The target is a DNA-binding protein from Comamonadaceae.

Target sequence: MSDSSNMAQESPEARFLQELTTGEPKVQCCQGCGKCFYFPRIQCPHCRSHDYQWVPMNRGGTVYSYSTLFGAQGSEPYNVVLVDMDDGFRLMSTCPGETMDMGWIGARVQARVDFDAQPPRLVVGKAA

Starting minibinder sequence: MSKTERRRILLDNGAIIDIELERIGDLVQVMVELEDDDDESRLEVGIFVKDPEDGLEAFIHALDEFNLSEEDVQRAADALLESLRSR

Every structure here is a prediction, and every outcome is computed from those models rather than measured.

What happens when the starting binder takes R42K in strand 4 and D54N in helix 1? Predicted binding is weaker. Originally R42 pairs its backbone with target F70, while D54 touches target Y64 and forms a salt bridge with target R90. Asparagine lacks the charge for that bridge, but the variant cannot be placed reliably, so the cause is uncertain. The starting binder remains the working design.

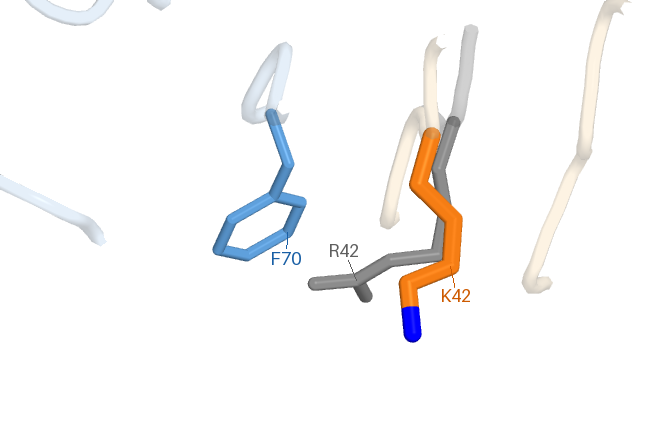
R42K beside target F70, with the old side chain gray, the new one orange and target residues blue. In every panel, a dashed line is a polar contact in that particular model; a bond that most other predictions lack is treated as absent in the text.

How do L43I in strand 4 and A62L in helix 1 fare? The modelled interface improves greatly. Whereas A62 only grazes target S67 and V80, leucine nestles against both and reaches target L69 and Y78. I43 keeps target L69 but loses S67. Filling this largely hydrophobic patch probably explains the gain, although neither replacement is tested alone. Both enter the working design.

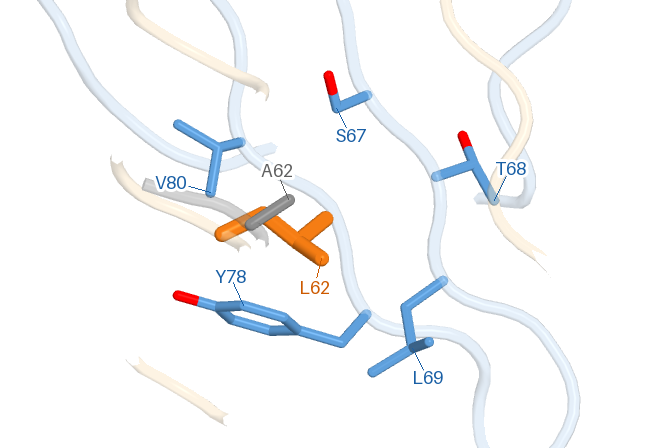
A62L with target S67, T68, L69, Y78 and V80.

What follows from R42Q in strand 4 and L62I in helix 1? The pair weakens predicted binding and is dropped. Q42 preserves the backbone hydrogen bond to target F70, and I62 retains leucine's partners while adding target T68. The contacts do not explain the loss, though isoleucine generally suits a helix less well.

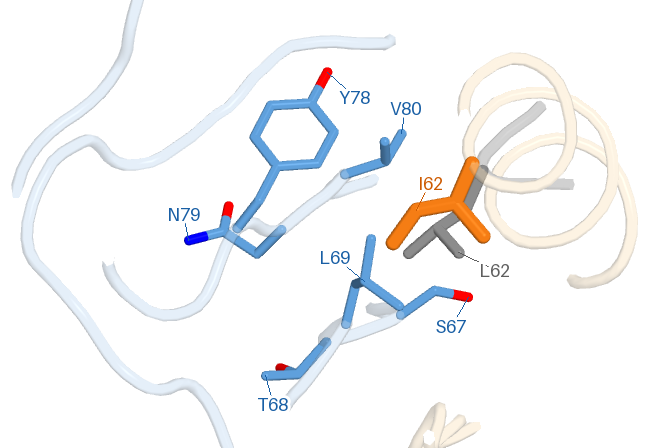
L62I among target S67, T68, L69, Y78 and V80.

Where do L27M in strand 3 and E57D in helix 1 lead? The modelled interface deteriorates, so the working design stands. M27 meets target M102 and I105 just as leucine does, and D57 rests against target L82. The salt bridge from binder D54 to target R90 disappears, which may contribute.

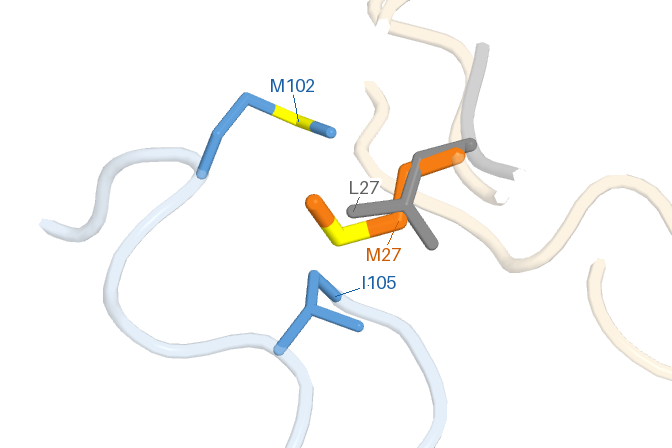
L27M next to target M102 and I105.

What if helix 1 takes both E57N and A58V? Predicted binding is much weaker, and neither is kept. Position 57 loses its faint contact with target L82 and M92, while V58 adds target L82 to alanine's contact with V80. The backbones of binder G55 and F59 lose their hydrogen bonds to target S65 and S67, suggesting that the helix no longer seats as closely.

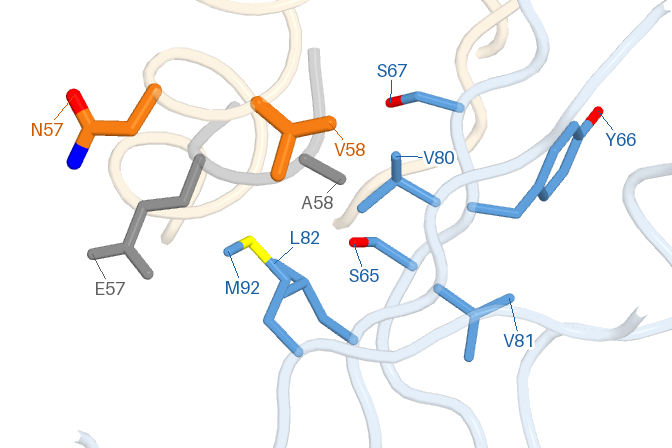
A58V and E57N with target S65, S67, V80, L82 and M92.

How does the same helix respond to D54E and A58F? The modelled interface deteriorates sharply, and the pair is discarded. E54 keeps the salt bridge to target R90 but leaves target Y64. F58 spreads across target S65, Y66, S67, V80, L82 and M92, yet binder G55 and F59 again lose their hydrogen bonds. The bulky ring may prop the helix away from the target.

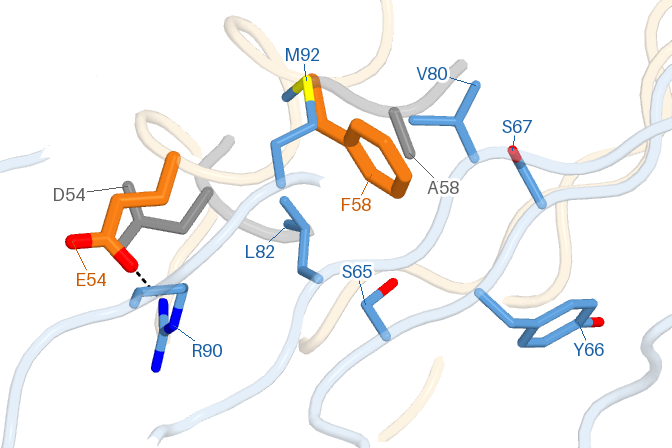
A58F and D54E near target S65, S67, V80, L82 and R90.

What do Q29H in strand 3 and G46A in strand 4 do? They make predicted binding far weaker and are left behind. H29 still touches target M102, and A46 keeps its backbone pairing with target Y66 while adding packing against Y66 and I105. Elsewhere, binder E44, G55 and E65 lose contacts with target F70, S65 and Y78, respectively. Which replacement is responsible is unclear.

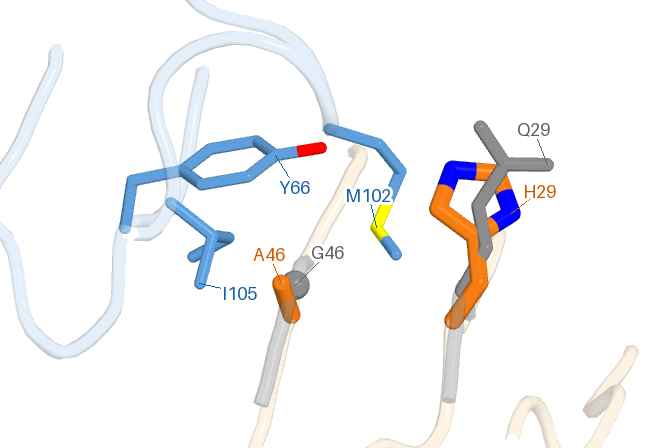
G46A and Q29H with target Y66, M102 and I105.

What comes of L27Y in strand 3 with F48N in strand 4? The modelled interface deteriorates markedly, leaving the working design as it is. Y27 retains target M102 and I105. F48 spans target Y64 and I105, whereas the small, polar asparagine reaches only Y64, and binder G55 also loses its hydrogen bond. Reduced hydrophobic cover is a plausible cause.

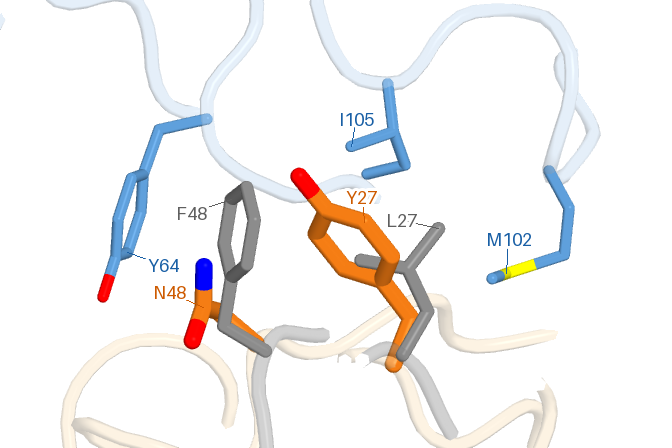
L27Y and F48N beside target Y64, M102 and I105.

How does G46A in strand 4 fare alongside A58P in helix 1? Predicted binding is about the same, so neither is adopted. Proline extends alanine's contact with target V80 to Y66 and L82, and A46 lies against target Y66 and I105. However, binder E44 loses its hold on target Y66, as does binder E65 on target Y78. Gains and losses may cancel.

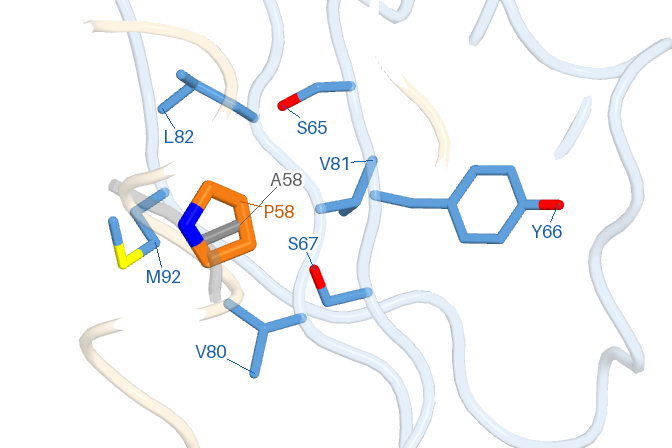
A58P among target S65, Y66, S67, V80 and L82.

What results from F48L in strand 4 and L62K in helix 1? Predicted binding becomes far weaker, and both are rejected. No dependable bound arrangement emerges, so the new contacts are unknown. Lysine would bring a charge to the patch around target L69, Y78 and V80, while L48 removes the ring lying against target Y64 and I105. Either could be costly.

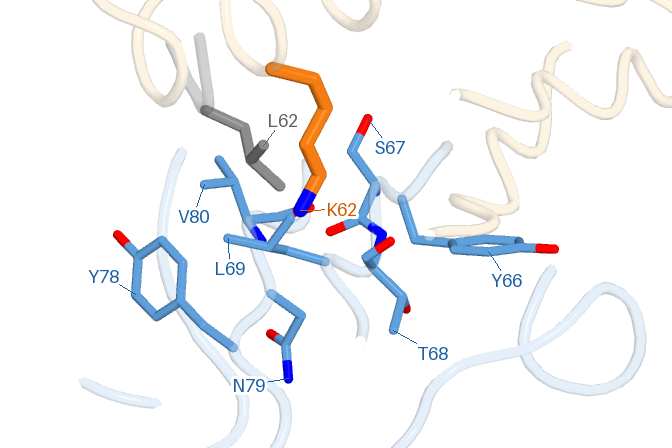
L62K, laid onto the working design's pose, with target S67, L69, Y78 and V80.

What happens when A58P in helix 1 comes with I47L in strand 4? Predicted binding is stronger. L47, like isoleucine, only brushes target S65 and I105. P58 contacts target Y66, V80, V81 and L82, where alanine manages only V80, and the hydrogen bonds from binder G55 and F59 survive. The compact ring seems to fill the space without displacing the helix, though L47 may also help. The working design takes both replacements.

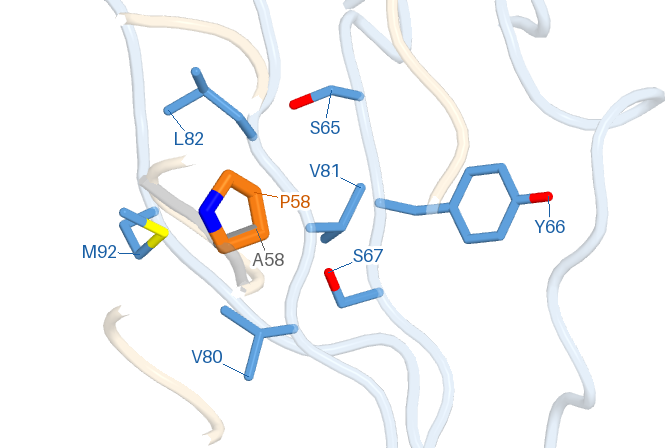
A58P with target Y66, V80, V81 and L82.

How does strand 4 respond to V45A and G46N? The modelled interface deteriorates severely, and neither stays. Position 45 loses its light touch on target Y66 and S67, and N46 fails to keep glycine's backbone pairing with target Y66. Binder E44 loses that tyrosine too, so the pairing of the two strands appears to loosen.

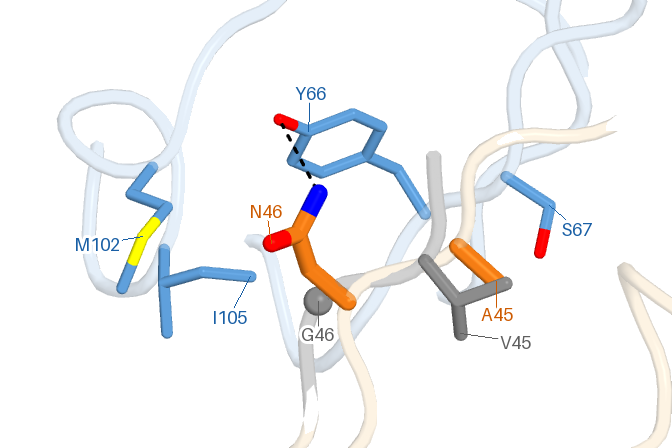
G46N and V45A near target Y66, S67, M102 and I105.

What is the effect of L27F in strand 3 and D54Q in helix 1? Weaker predicted binding rules the pair out. F27 has the same partners as leucine, target M102 and I105. Neutral Q54 trades the salt bridge with target R90 for a hydrogen bond. The missing charge may matter, but so may the larger ring at binder position 27.

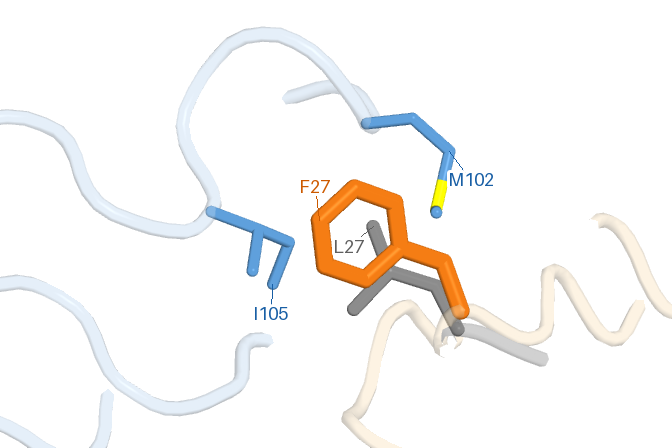
L27F beside target M102 and I105.

What about the binder loop replacements D51N and F66L? Predicted binding holds roughly steady, and the working design is unchanged. N51 gives up aspartate's hydrogen bond to target Y64, while L66 maintains contact with target L69. Binder D54 gains contact with target Y64 and loses its bridge to R90, which suggests that this bridge is not indispensable.

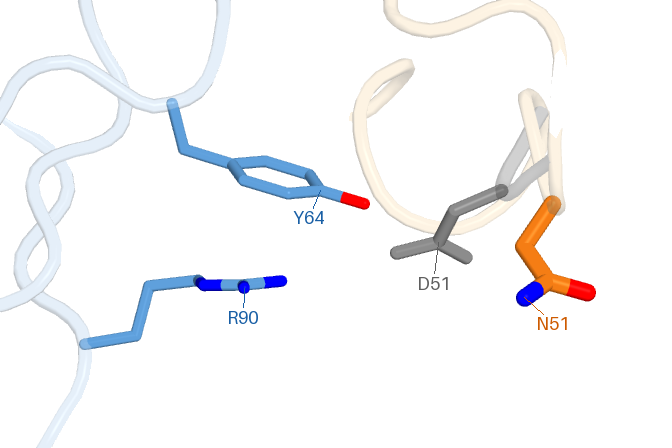
D51N with target Y64 and R90.

Where do E44I and L47Y, both in strand 4, lead? This trial gives much weaker predicted binding and is set aside. I44 loses glutamate's hydrogen bond to target Y66 and its backbone pairing with target T68. Binder residues 43, 45 and 47 now pair with target F70, T68 and Y66, taking over from 42, 44 and 46. The strand has slipped by one residue, apparently into a less favorable register.

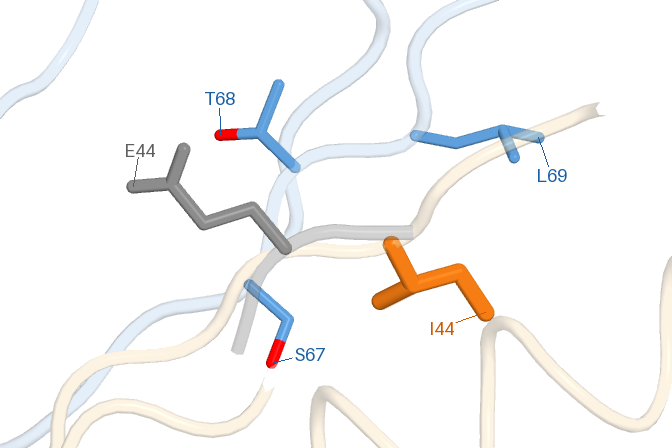
E44I with target S67, T68 and L69, the old binder laid onto the new pose.

How do D54E in helix 1 and F66Y in a binder loop compare with the working design? The modelled interface is about as good as before, and they are not carried forward. E54 preserves the salt bridge and also leans on target R90, while binder Y66 still meets target L69. Both replacements conserve the original chemistry, which may be why little changes.

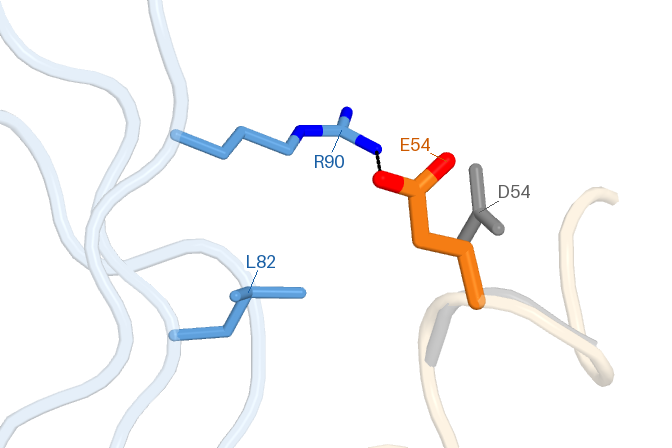
D54E near target L82 and R90.

What follows from V45P in strand 4 and H61N in helix 1? Predicted binding is far weaker, so both are dropped. Beforehand, V45 skims target Y66 and S67, and H61 covers target V80 and M92; the variant has no trustworthy placement. Proline may distort the pairing strand, and asparagine may cover the hydrophobic surface less well.

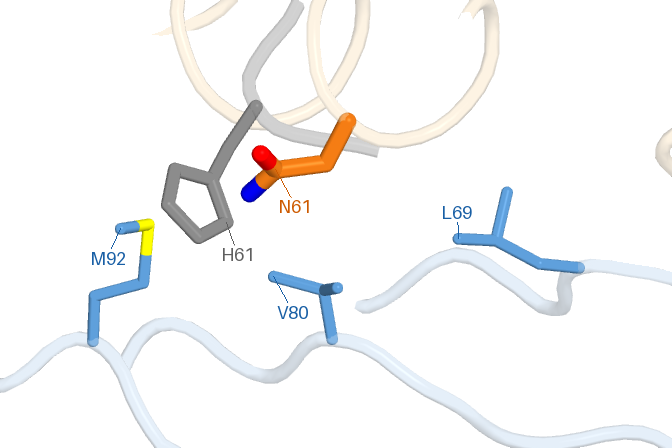
H61N with target L69, V80 and M92.

What if helix 1 takes E57D and P58A? The modelled interface deteriorates, and the working design is retained. A58 keeps only target V80, giving up Y66, V81 and L82. D57 picks up target L82, while binder D51 loses its hydrogen bond to target Y64. This fits a benefit from proline, although E57D also appears in an earlier losing pair.

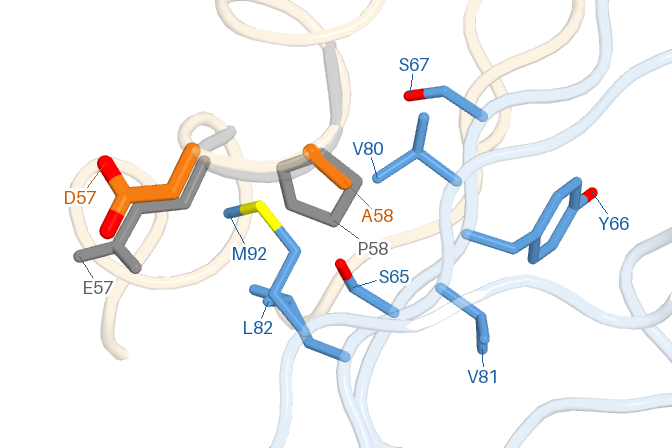
P58A and E57D among target Y66, V80, V81, L82 and M92.

The best design overall carries L43I, I47L, A58P and A62L. Its interface is modelled with confidence, and its predicted binding is far stronger than that of the starting binder.

Final sequence: MSKTERRRILLDNGAIIDIELERIGDLVQVMVELEDDDDESRIEVGLFVKDPEDGLEPFIHLLDEFNLSEEDVQRAADALLESLRSR

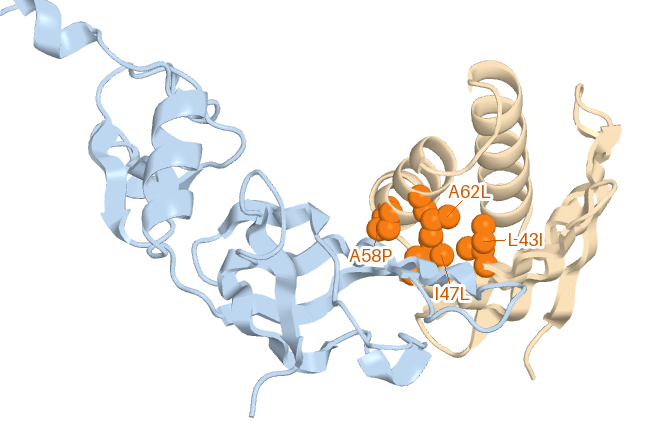
The final complex, with the target pale blue, the binder pale orange and side chains that differ from the start as orange spheres.

The predictions favor a binder whose strand 4 pairs through the backbones of positions 42, 44 and 46 with target F70, T68 and Y66. Glutamate at 44 adds a hydrogen bond to target Y66, and glycine is the safest choice at 46. Nearby, they favor leucine at binder position 27 against target M102 and I105, and phenylalanine at 48 across target Y64 and I105.

On helix 1, they favor leucine at 62 in the patch around target L69 and V80, compact proline at 58 against target Y66 and V80 to L82, and histidine at 61 over target M92. An acidic residue at binder position 54 suits target R90, though the salt bridge seems dispensable. The backbones of binder G55 and F59 are best kept within hydrogen-bonding reach of target S65 and S67.

Because replacements come in pairs, individual preferences remain inferences. With that caution, the models argue against giving the binder valine or phenylalanine at 58, lysine or isoleucine at 62, a smaller side chain at 48, or anything that breaks or shifts the strand pairing. Extra side-chain contacts do not appear to make up for a disturbed backbone fit.